Steps in Designing a Nanobody against a Molybdopterin Synthase Subunit

The target is the molybdopterin synthase sulfur carrier subunit from Acidobacteriota; the sequence used, which may be one domain of it, is: MRVQVLFFGVLRDLVGRASETLELDEDATVADVLEHYQSRIPKIREMLPSLALSVNQHYSGPGAVLGNGDEVALLPPVSGGACR
The starting nanobody, numbered like the target sequentially along its chain, is: QVQLQESGGGLVQAGGSLRLTCALSERISNGYLLGWFRQPPGKEREFVASLYLKSGNTHYTDSVKGRFTISRDNAENTLYLQMNSLKTEDTAVYYCAAIDLSSRDSFGPYTYWGQGTQVTVSS

A model of the two together, with the target as the first chain:
């Protein structure tokens, strides 16, 4: 299956683009997306404990199962809900 | 929930060896990514090594490759970091971390940290 991966903040700089398509096995999770990028871009390993994750614009845990065409966002630490 | 406690730190001469141990308070699933991080004096915490239990895959930061080995006994709730050929630049507080990559919790923490153990390498 294929998913769209979105990169924000410093992750956009580290990957070198705002988004890309990733091919995954059936029943892959957000964790499989994380494993792909930590293998490819070692600097991301330092951020893994603190990344926020979303699937189709809803916050998600790394165990969330992905479907074909899903949009996965990798978000550096953010102040959720803050308006200032 | 999962509590982690590091041990085995101390003072060691350059070229020496040290083994760090991280005790986990309970059994964990194979969906966990276990890791070691360190914070050198005056610097940010940095990645050292990781072990993904599901795959057995390991990763190491370049400066420790060939010198450090991350491992776990499948029968134990214990993570190890074997550190050989230690250098003064390895001086840091070492933290173990357990990252629950199977967590579906949208808002809860999925990463648990130990309190840290000091490693000091003298010349």
């Amino acid at each position: 299956m294929r998913v769209q991966v979105l990169f924000f903040g410093v992750l956009r700089d580290l990957v070198g683009r705002a988004s890309e398509t990733l091919e995954l096995d059936e029943d892959a999770t957000v964790a499989d997306v994380l494993e792909h990028y930590q293998s490819r871009i070692p600097k991301i390993r330092e951020m893994l404990p603190s990344l926020a994750l979303s699937v189709n614009q809803h916050y998600s845990g790394p165990g969330a199962v992905l479907g074909n065409g899903d949009e996965v966002a990798l978000l550096p630490p953010v102040s959720g809900g803050a308006c200032r | 929930q999962v509590q982690l406690q590091e041990s085995g730190g101390g003072l060691v001469q350059a070229g020496g060896s040290l083994r760090l141990t991280c005790a986990l308070s309970e059994r964990i699933s194979n969906g966990y990514l276990l890791g070691w991080f360190r914070q050198p004096p005056g610097k940010e915490r940095e990645f050292v090594a990781s072990l993904y239990l599901k795959s057995g895959n390991t990763h190491y930061t370049d400066s420790v490759k060939g010198r450090f080995t991350i491992s776990r006994d499948n029968a134990e709730n214990t993570l190890y970091l074997q550190m050989n050929s230690l250098k003064t630049e390895d001086t840091a507080v070492y933290y173990c971390a357990a990252i629950d990559l199977s967590s579906r919790d949208s808002f809860g923490p999925y990463t648990y940290w130990g309190q840290g153990t000091q490693v000091t390498v003298s010349s």
The structures and binding effects described here are all computed, not observed in an experiment.

Problem: The starting design is the first template. Ser102 sits in CDR3, close to the target's Gly63 but with little contact. Can glutamine in place of Ser102 be regarded as beneficial for engagement of the target?

Solution: No, it is predicted to be strongly detrimental, and the template stays as it is. Serine makes only a slight contact with the target's Gly63, while the model cannot place Gln102 dependably at all. A likely reason is size: the longer polar side chain may not fit where a small one does.

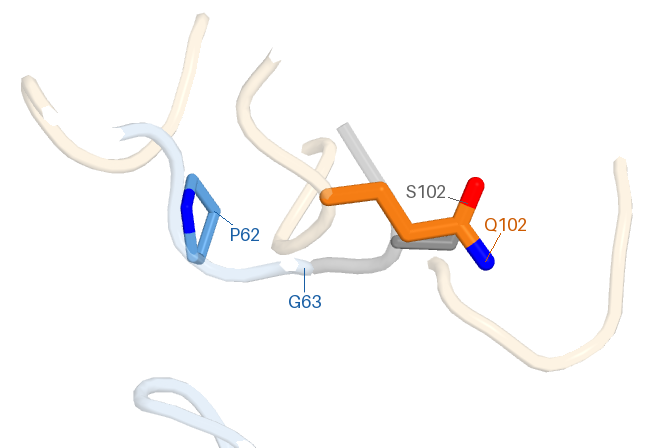
Glutamine (orange) in place of Ser102 (gray), laid onto the earlier design's pose, near the target's Pro62 and Gly63 (blue). Throughout, dashed lines are the polar contacts of just the one model drawn; the description keeps to bonds found in a majority of the models.

Problem: This step makes two edits to the same template: aspartate in place of His59, in CDR2, and tryptophan in place of Thr111, late in CDR3. If we swap in this double variant, does the binder hold onto the target any differently?

Solution: Yes, it is predicted to lose much of its hold, so neither edit is kept. In the template, His59 hydrogen-bonds to the target's Glu35 and Arg45 and also touches Ser39, while Thr111 hydrogen-bonds to the backbone of Pro49. Neither replacement gets a reliable position. Aspartate probably suffers from sharing a negative charge with Glu35, but the edits come together, so the damage cannot be divided between them.

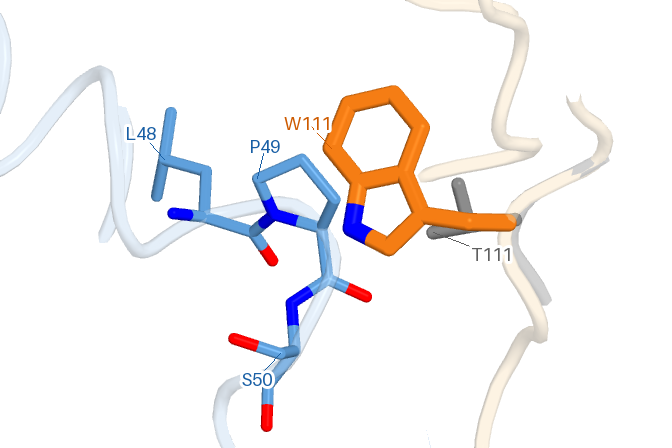
Tryptophan in place of Thr111, laid onto the earlier design's pose, with the target's Leu48, Pro49 and Ser50.

Problem: Phe107, in CDR3, rests against the target's Tyr59. Could tryptophan in place of Phe107 boost the avidity of the binder for the target?

Solution: No, it is expected to reduce binding by a large margin, and Phe107 stays in the template. The listed contact does not change, since tryptophan also meets Tyr59, so the contacts do not explain the loss. Both side chains are aromatic, but tryptophan is larger, and its extra bulk may be poorly tolerated here.

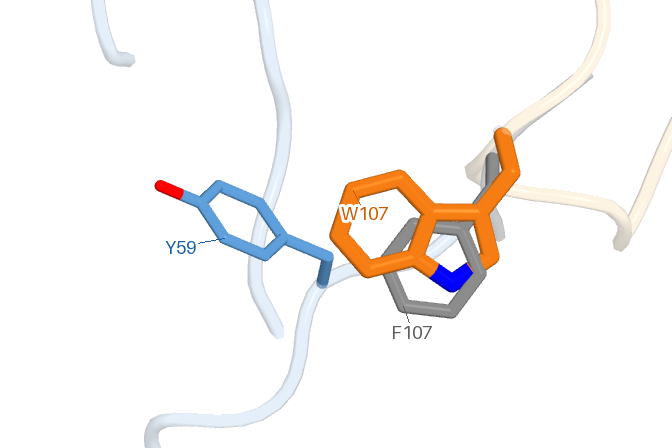
Tryptophan in place of Phe107, beside the target's Tyr59.

Problem: Ser102 comes up again, this time with a long, positively charged side chain. Can arginine in place of Ser102 be regarded as beneficial for engagement of the target?

Solution: No, it is predicted to be detrimental, and serine remains. Arg102 touches the target's Gly63 as lightly as serine does. Around it, the binder's Arg104 gains backbone hydrogen bonds to Ser60 and Gly61, and Tyr52 reaches Glu35. In exchange, Ile99 leaves Pro49, Ser106 loses its bond to the backbone of Tyr59, and Tyr110 leaves Pro62. The large side chain may be shifting the loop without earning a contact of its own.

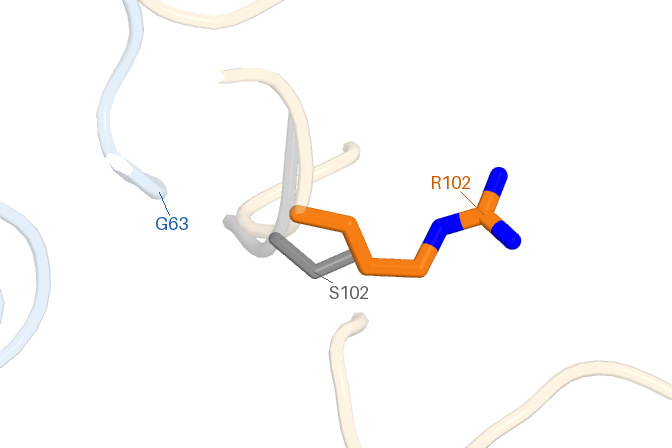
Arginine in place of Ser102, near the target's Gly63.

Problem: Arg104, in CDR3, lies against the target's Gly63. If we swap in glutamine in place of Arg104, does the binder hold onto the target any differently?

Solution: Yes, it loses hold badly in the prediction, and Arg104 is retained. The arginine has a settled contact with Gly63; Gln104 has no trustworthy placement. Glutamine is polar but shorter and uncharged, so it may not replace the arginine's reach.

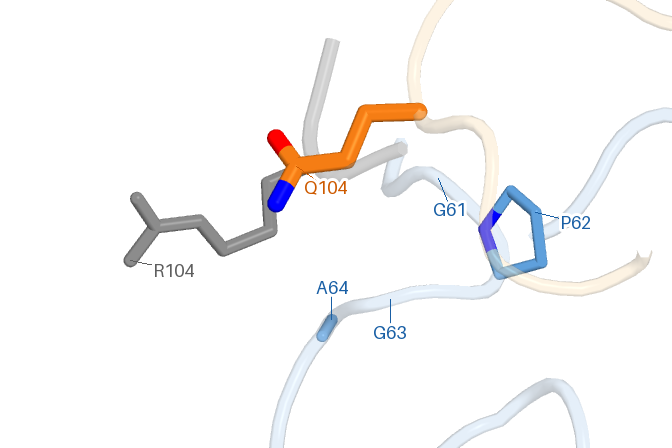
Glutamine in place of Arg104, with the target's Gly61, Pro62, Gly63 and Ala64.

Problem: Ile99, at the start of CDR3, presses on the target's Pro49. Could glutamate in place of Ile99 boost the avidity of the binder for the target?

Solution: No, it likely reduces binding severely, according to the model, and the template is unchanged. Ile99 offers a greasy surface to the equally nonpolar Pro49, whereas Glu99 cannot be positioned with confidence. A negative charge is probably a poor partner for proline.

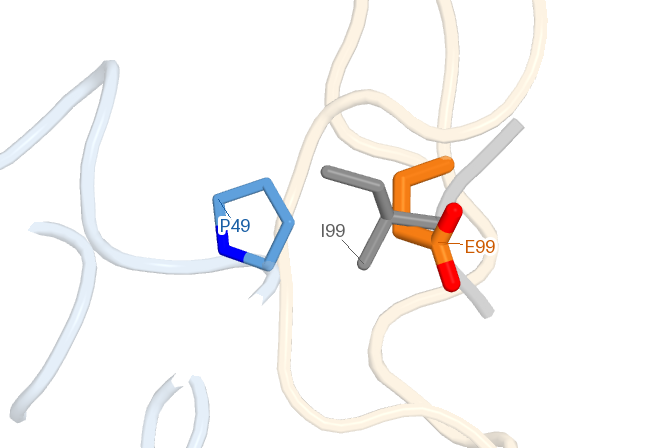
Glutamate in place of Ile99, beside the target's Pro49.

Problem: Tyr110, in CDR3, hydrogen-bonds to the backbone of the target's Leu51 and touches Leu53 and Pro62. Can threonine in place of Tyr110 be regarded as beneficial for engagement of the target?

Solution: Yes, it is predicted to be beneficial, and the edit joins the template. Thr110 itself has no lasting contact with the target. Nearby, however, the backbones of Arg104 and Ser106 now pair with that of Gly61, and Arg104 also meets Ala64. The side-chain bonds from Ser106 to Tyr59 and from Thr111 to Pro49 disappear. The smaller residue may let the loop settle closer, though the contacts alone do not prove it.

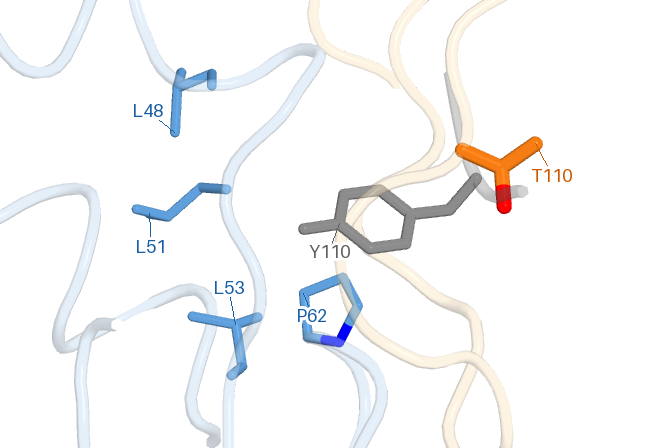
Threonine in place of Tyr110, with the target's Leu48, Leu51, Leu53 and Pro62.

Problem: Starting from the template with Thr110, this step pairs tryptophan in place of Tyr52, in CDR2, with glutamate in place of Asp105, in CDR3. If we swap in this double variant, does the binder hold onto the target any differently?

Solution: Yes, it is predicted to hold on better, and both edits are carried forward. Tyr52 only grazes the target's Ala31 and Glu35, while Trp52 lies across Leu34, Glu35, Gln38 and Leu48. Ser55 also gains a hydrogen bond to Glu35, and His59 one to Gln38, although Phe37 leaves Pro49. Residue 105 touches Gly61 only lightly before and after. The broad aromatic side chain plausibly helps, but the pair was not tested apart.

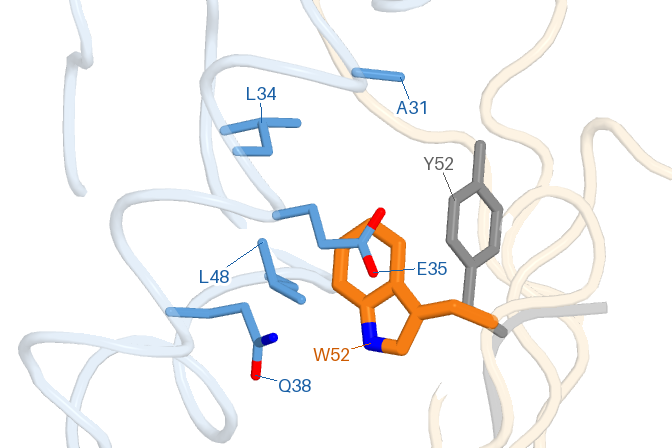
Tryptophan in place of Tyr52, with the target's Ala31, Leu34, Glu35, Gln38 and Leu48.

Problem: The template now carries Trp52, Glu105 and Thr110. Could phenylalanine in place of Ser102 together with valine in place of Ser103, its CDR3 neighbor, boost the avidity of the binder for the target?

Solution: No, the pair likely reduces binding sharply, by the model's estimate, and both serines stay. Phe102 gains contact with the target's Val30, Gly61 and Pro62, and Val103 with Ala52. Yet the whole pose shifts, and the backbone pairings of Leu101 and Ser103 with Gly63 are lost. Two larger, greasy side chains may force the loop away from that pairing; which one matters more is unknown.

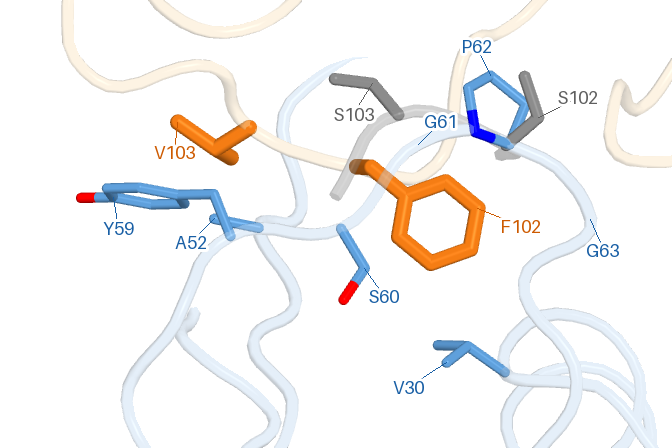
Phenylalanine in place of Ser102 and valine in place of Ser103, with the old binder laid onto the new pose, near the target's Val30, Ala52 and Tyr59 to Gly63.

Problem: Gly108, in CDR3, has no side chain, and its backbone pairs with that of the target's Ser60. Can isoleucine in place of Gly108 be regarded as beneficial for engagement of the target?

Solution: Yes, it is predicted to be beneficial, and Ile108 enters the template. The pairing with Ser60 goes, but isoleucine now covers the target's Ser50, Leu51 and Ala52, and Phe107 gains contact with Ser60. Ser106 gives up its backbone pairing with Gly61. The gain probably comes from a nonpolar side chain meeting a largely nonpolar patch.

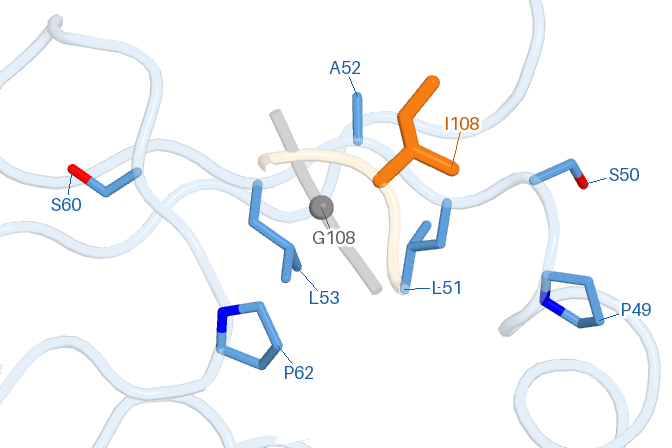
Isoleucine in place of Gly108, with the target's Pro49 to Leu53, Ser60 and Pro62.

Problem: With Ile108 in the template, Thr111 still touches the target's Pro49. If we swap in lysine in place of Thr111, does the binder hold onto the target any differently?

Solution: Yes, it is predicted to lose hold by a wide margin, and threonine stays. Lys111 finds no dependable place. A long, charged side chain is probably ill suited to the spot beside nonpolar Pro49, where a small one fits.

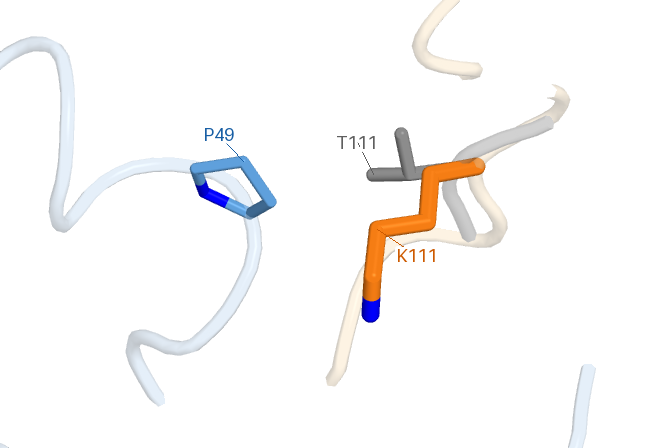
Lysine in place of Thr111, beside the target's Pro49.

Problem: Leu101 and Ser103, both in CDR3, each pair through the backbone with the target's Gly63, and Leu101 also touches Ala31 and Pro62. Could isoleucine in place of Leu101 together with lysine in place of Ser103 boost the avidity of the binder for the target?

Solution: No, it likely reduces binding greatly, as modelled, and neither edit is adopted. Ile101 keeps Ala31 and Pro62 but loses the pairing with Gly63, while Lys103 keeps its own. Phe107 also leaves Ser60. The branched isoleucine may disturb the backbone, but lysine's share in the loss is not isolated.

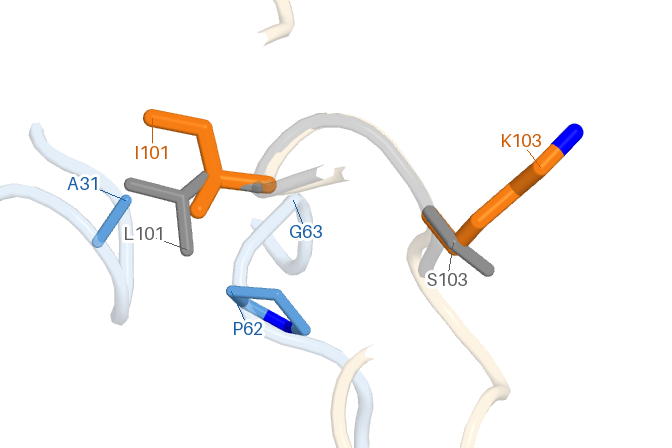
Isoleucine in place of Leu101 and lysine in place of Ser103, near the target's Ala31, Pro62 and Gly63.

Problem: In the template, Arg104 pairs by its backbone with the target's Gly61 and touches Gly63 and Ala64, while Pro109, also in CDR3, meets Leu53 and Pro62. Can tyrosine in place of Arg104 with serine in place of Pro109 be regarded as beneficial for engagement of the target?

Solution: No, the pair is predicted to be highly detrimental, and the template stands. Neither new residue is placed with any certainty, so the contacts of both originals are in doubt. Serine is smaller and more polar than proline, which may suit Leu53 and Pro62 less well. The two effects cannot be separated.

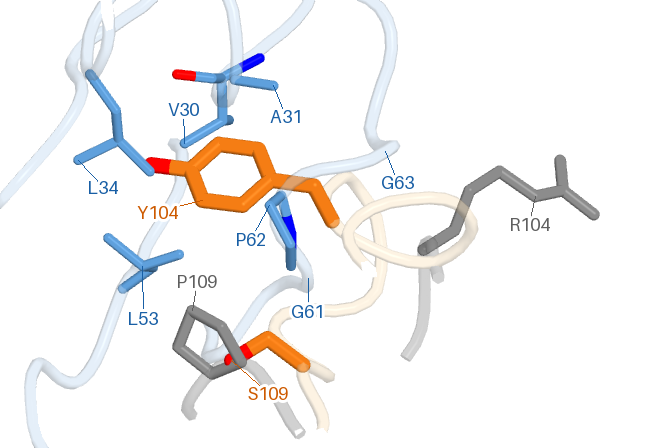
Tyrosine in place of Arg104 and serine in place of Pro109, laid onto the earlier design's pose, around the target's Leu53 and Gly61 to Gly63.

Problem: Ser106, in CDR3, lightly touches the target's Gly61 and Pro62. If we swap in valine in place of Ser106 and phenylalanine in place of Pro109, does the binder hold onto the target any differently?

Solution: Yes, it is predicted to lose much of its hold, so both originals remain. Val106 meets Tyr59, and Phe109 spreads over Leu34, Leu48, Pro49, Leu53 and Pro62; even Lys54 reaches Asp32. But Phe107 loses its backbone pairing with Leu53 and its contact with Ser60, and Ile108 leaves Ser50. The added bulk may displace these neighbors, with neither edit singled out.

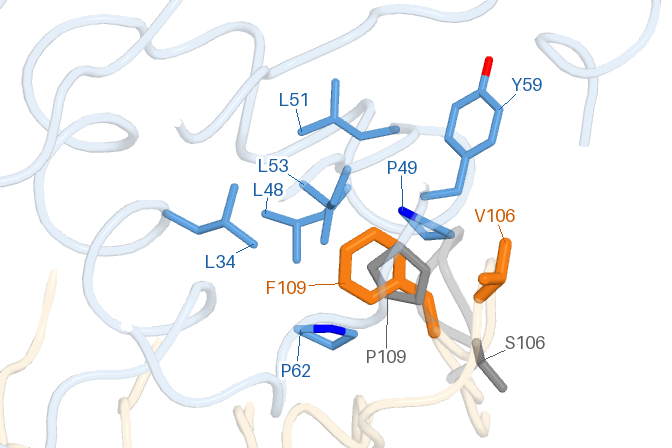
Phenylalanine in place of Pro109 and valine in place of Ser106, with the target's Leu34, Leu48, Pro49, Leu53, Tyr59 and Pro62.

Problem: Phe107 now touches the target's Ala52, Tyr59 and Ser60, and its backbone pairs with Leu53. Could isoleucine in place of Phe107 boost the avidity of the binder for the target?

Solution: No, it is expected to reduce binding heavily, and phenylalanine is kept. Ile107 holds the Leu53 pairing and Tyr59 but gives up Ala52 and Ser60. Isoleucine is smaller and not aromatic, so it probably covers less of this surface.

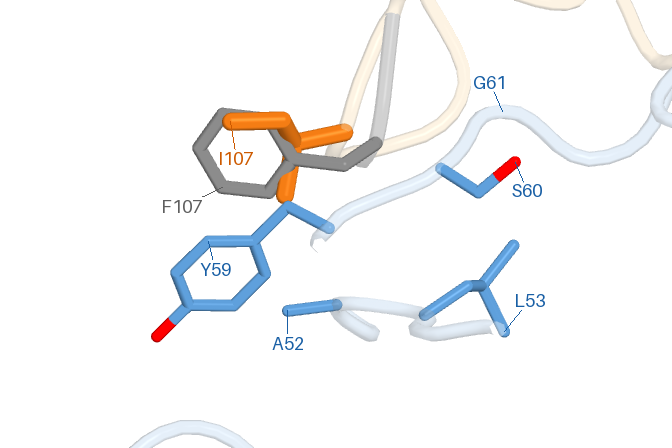
Isoleucine in place of Phe107, with the target's Ala52, Leu53, Tyr59, Ser60 and Gly61.

Problem: Asn57, in CDR2, hydrogen-bonds to the target's Glu35. Can aspartate in place of Asn57 be regarded as beneficial for engagement of the target?

Solution: No, it is predicted to be severely detrimental, and asparagine stays. Asp57 has no reliable position. The two side chains are similar in size, but aspartate brings a negative charge towards the negative Glu35, and repulsion is the likely reason.

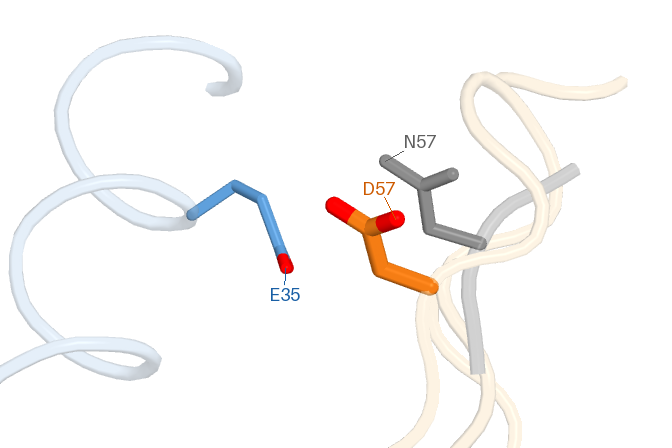
Aspartate in place of Asn57, near the target's Glu35.

Problem: Leu101 is edited once more, now alone. If we swap in tyrosine in place of Leu101, does the binder hold onto the target any differently?

Solution: Yes, it loses a great deal of hold in the prediction, and leucine remains. Tyr101 keeps Ala31, Pro62 and the backbone pairing with Gly63, and adds Leu34. Elsewhere Phe37 and Thr111 regain Pro49, and Lys54 bonds to the backbone of Asp27. Against that, Phe47 leaves Glu46, Arg104 leaves Gly63 and Phe107 leaves Ser60. The bulkier side chain may unsettle its surroundings, though the contacts do not account for so large a drop.

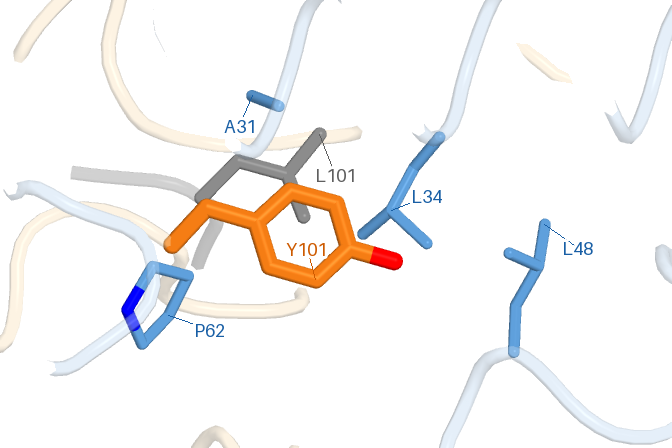
Tyrosine in place of Leu101, with the target's Ala31, Leu34, Leu48 and Pro62.

The overall best is therefore the template with Trp52, Glu105, Ile108 and Thr110, predicted to bind far better than the starting design: QVQLQESGGGLVQAGGSLRLTCALSERISNGYLLGWFRQPPGKEREFVASLWLKSGNTHYTDSVKGRFTISRDNAENTLYLQMNSLKTEDTAVYYCAAIDLSSRESFIPTTYWGQGTQVTVSS

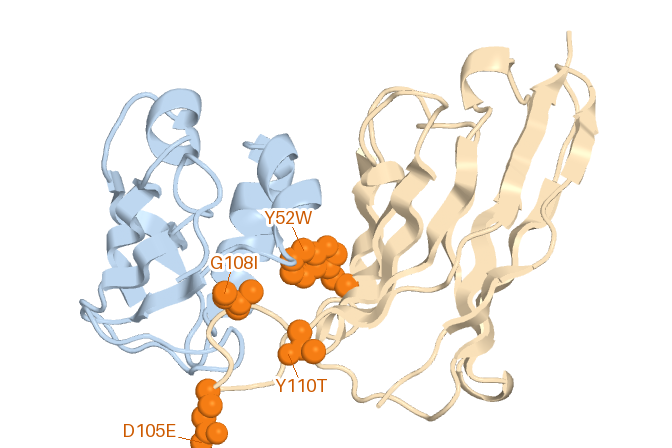
The whole final complex, with the target in pale blue, the binder in pale orange and the side chains that differ from the start as orange spheres.

What does this target want from a binder? Around its Glu35, the predictions favor CDR2 side chains that are polar without being negative: Ser55, Asn57 and His59 all hydrogen-bond there, and Lys54 forms a salt bridge with Asp32. Aspartate at 57 fares badly alone, and at 59 in company with another edit. A broad aromatic residue at 52 appears to suit Leu34, Gln38 and Leu48, though it was tested only alongside Glu105.

Along the target's Gly61 to Ala64, the predictions favor keeping Leu101, Ser103 and Arg104, whose backbones pair with the two glycines. Every replacement tried at these positions loses, but the edits at 103 came only in pairs. Serine at 102 is best left small: glutamine and arginine both lose alone, and phenylalanine loses in a pair.

From Pro49 to Ser60, the target favors nonpolar cover of the right size: Ile99 rather than a charged residue, Phe107 rather than something larger or smaller, and Ile108 rather than glycine. Pro109 looks worth keeping, on paired evidence only. Small threonines suit 110 and 111, where tyrosine and lysine respectively do worse. Above all, the predictions warn against judging an edit by its own new contacts, since several that gain them disturb their neighbors and lose overall.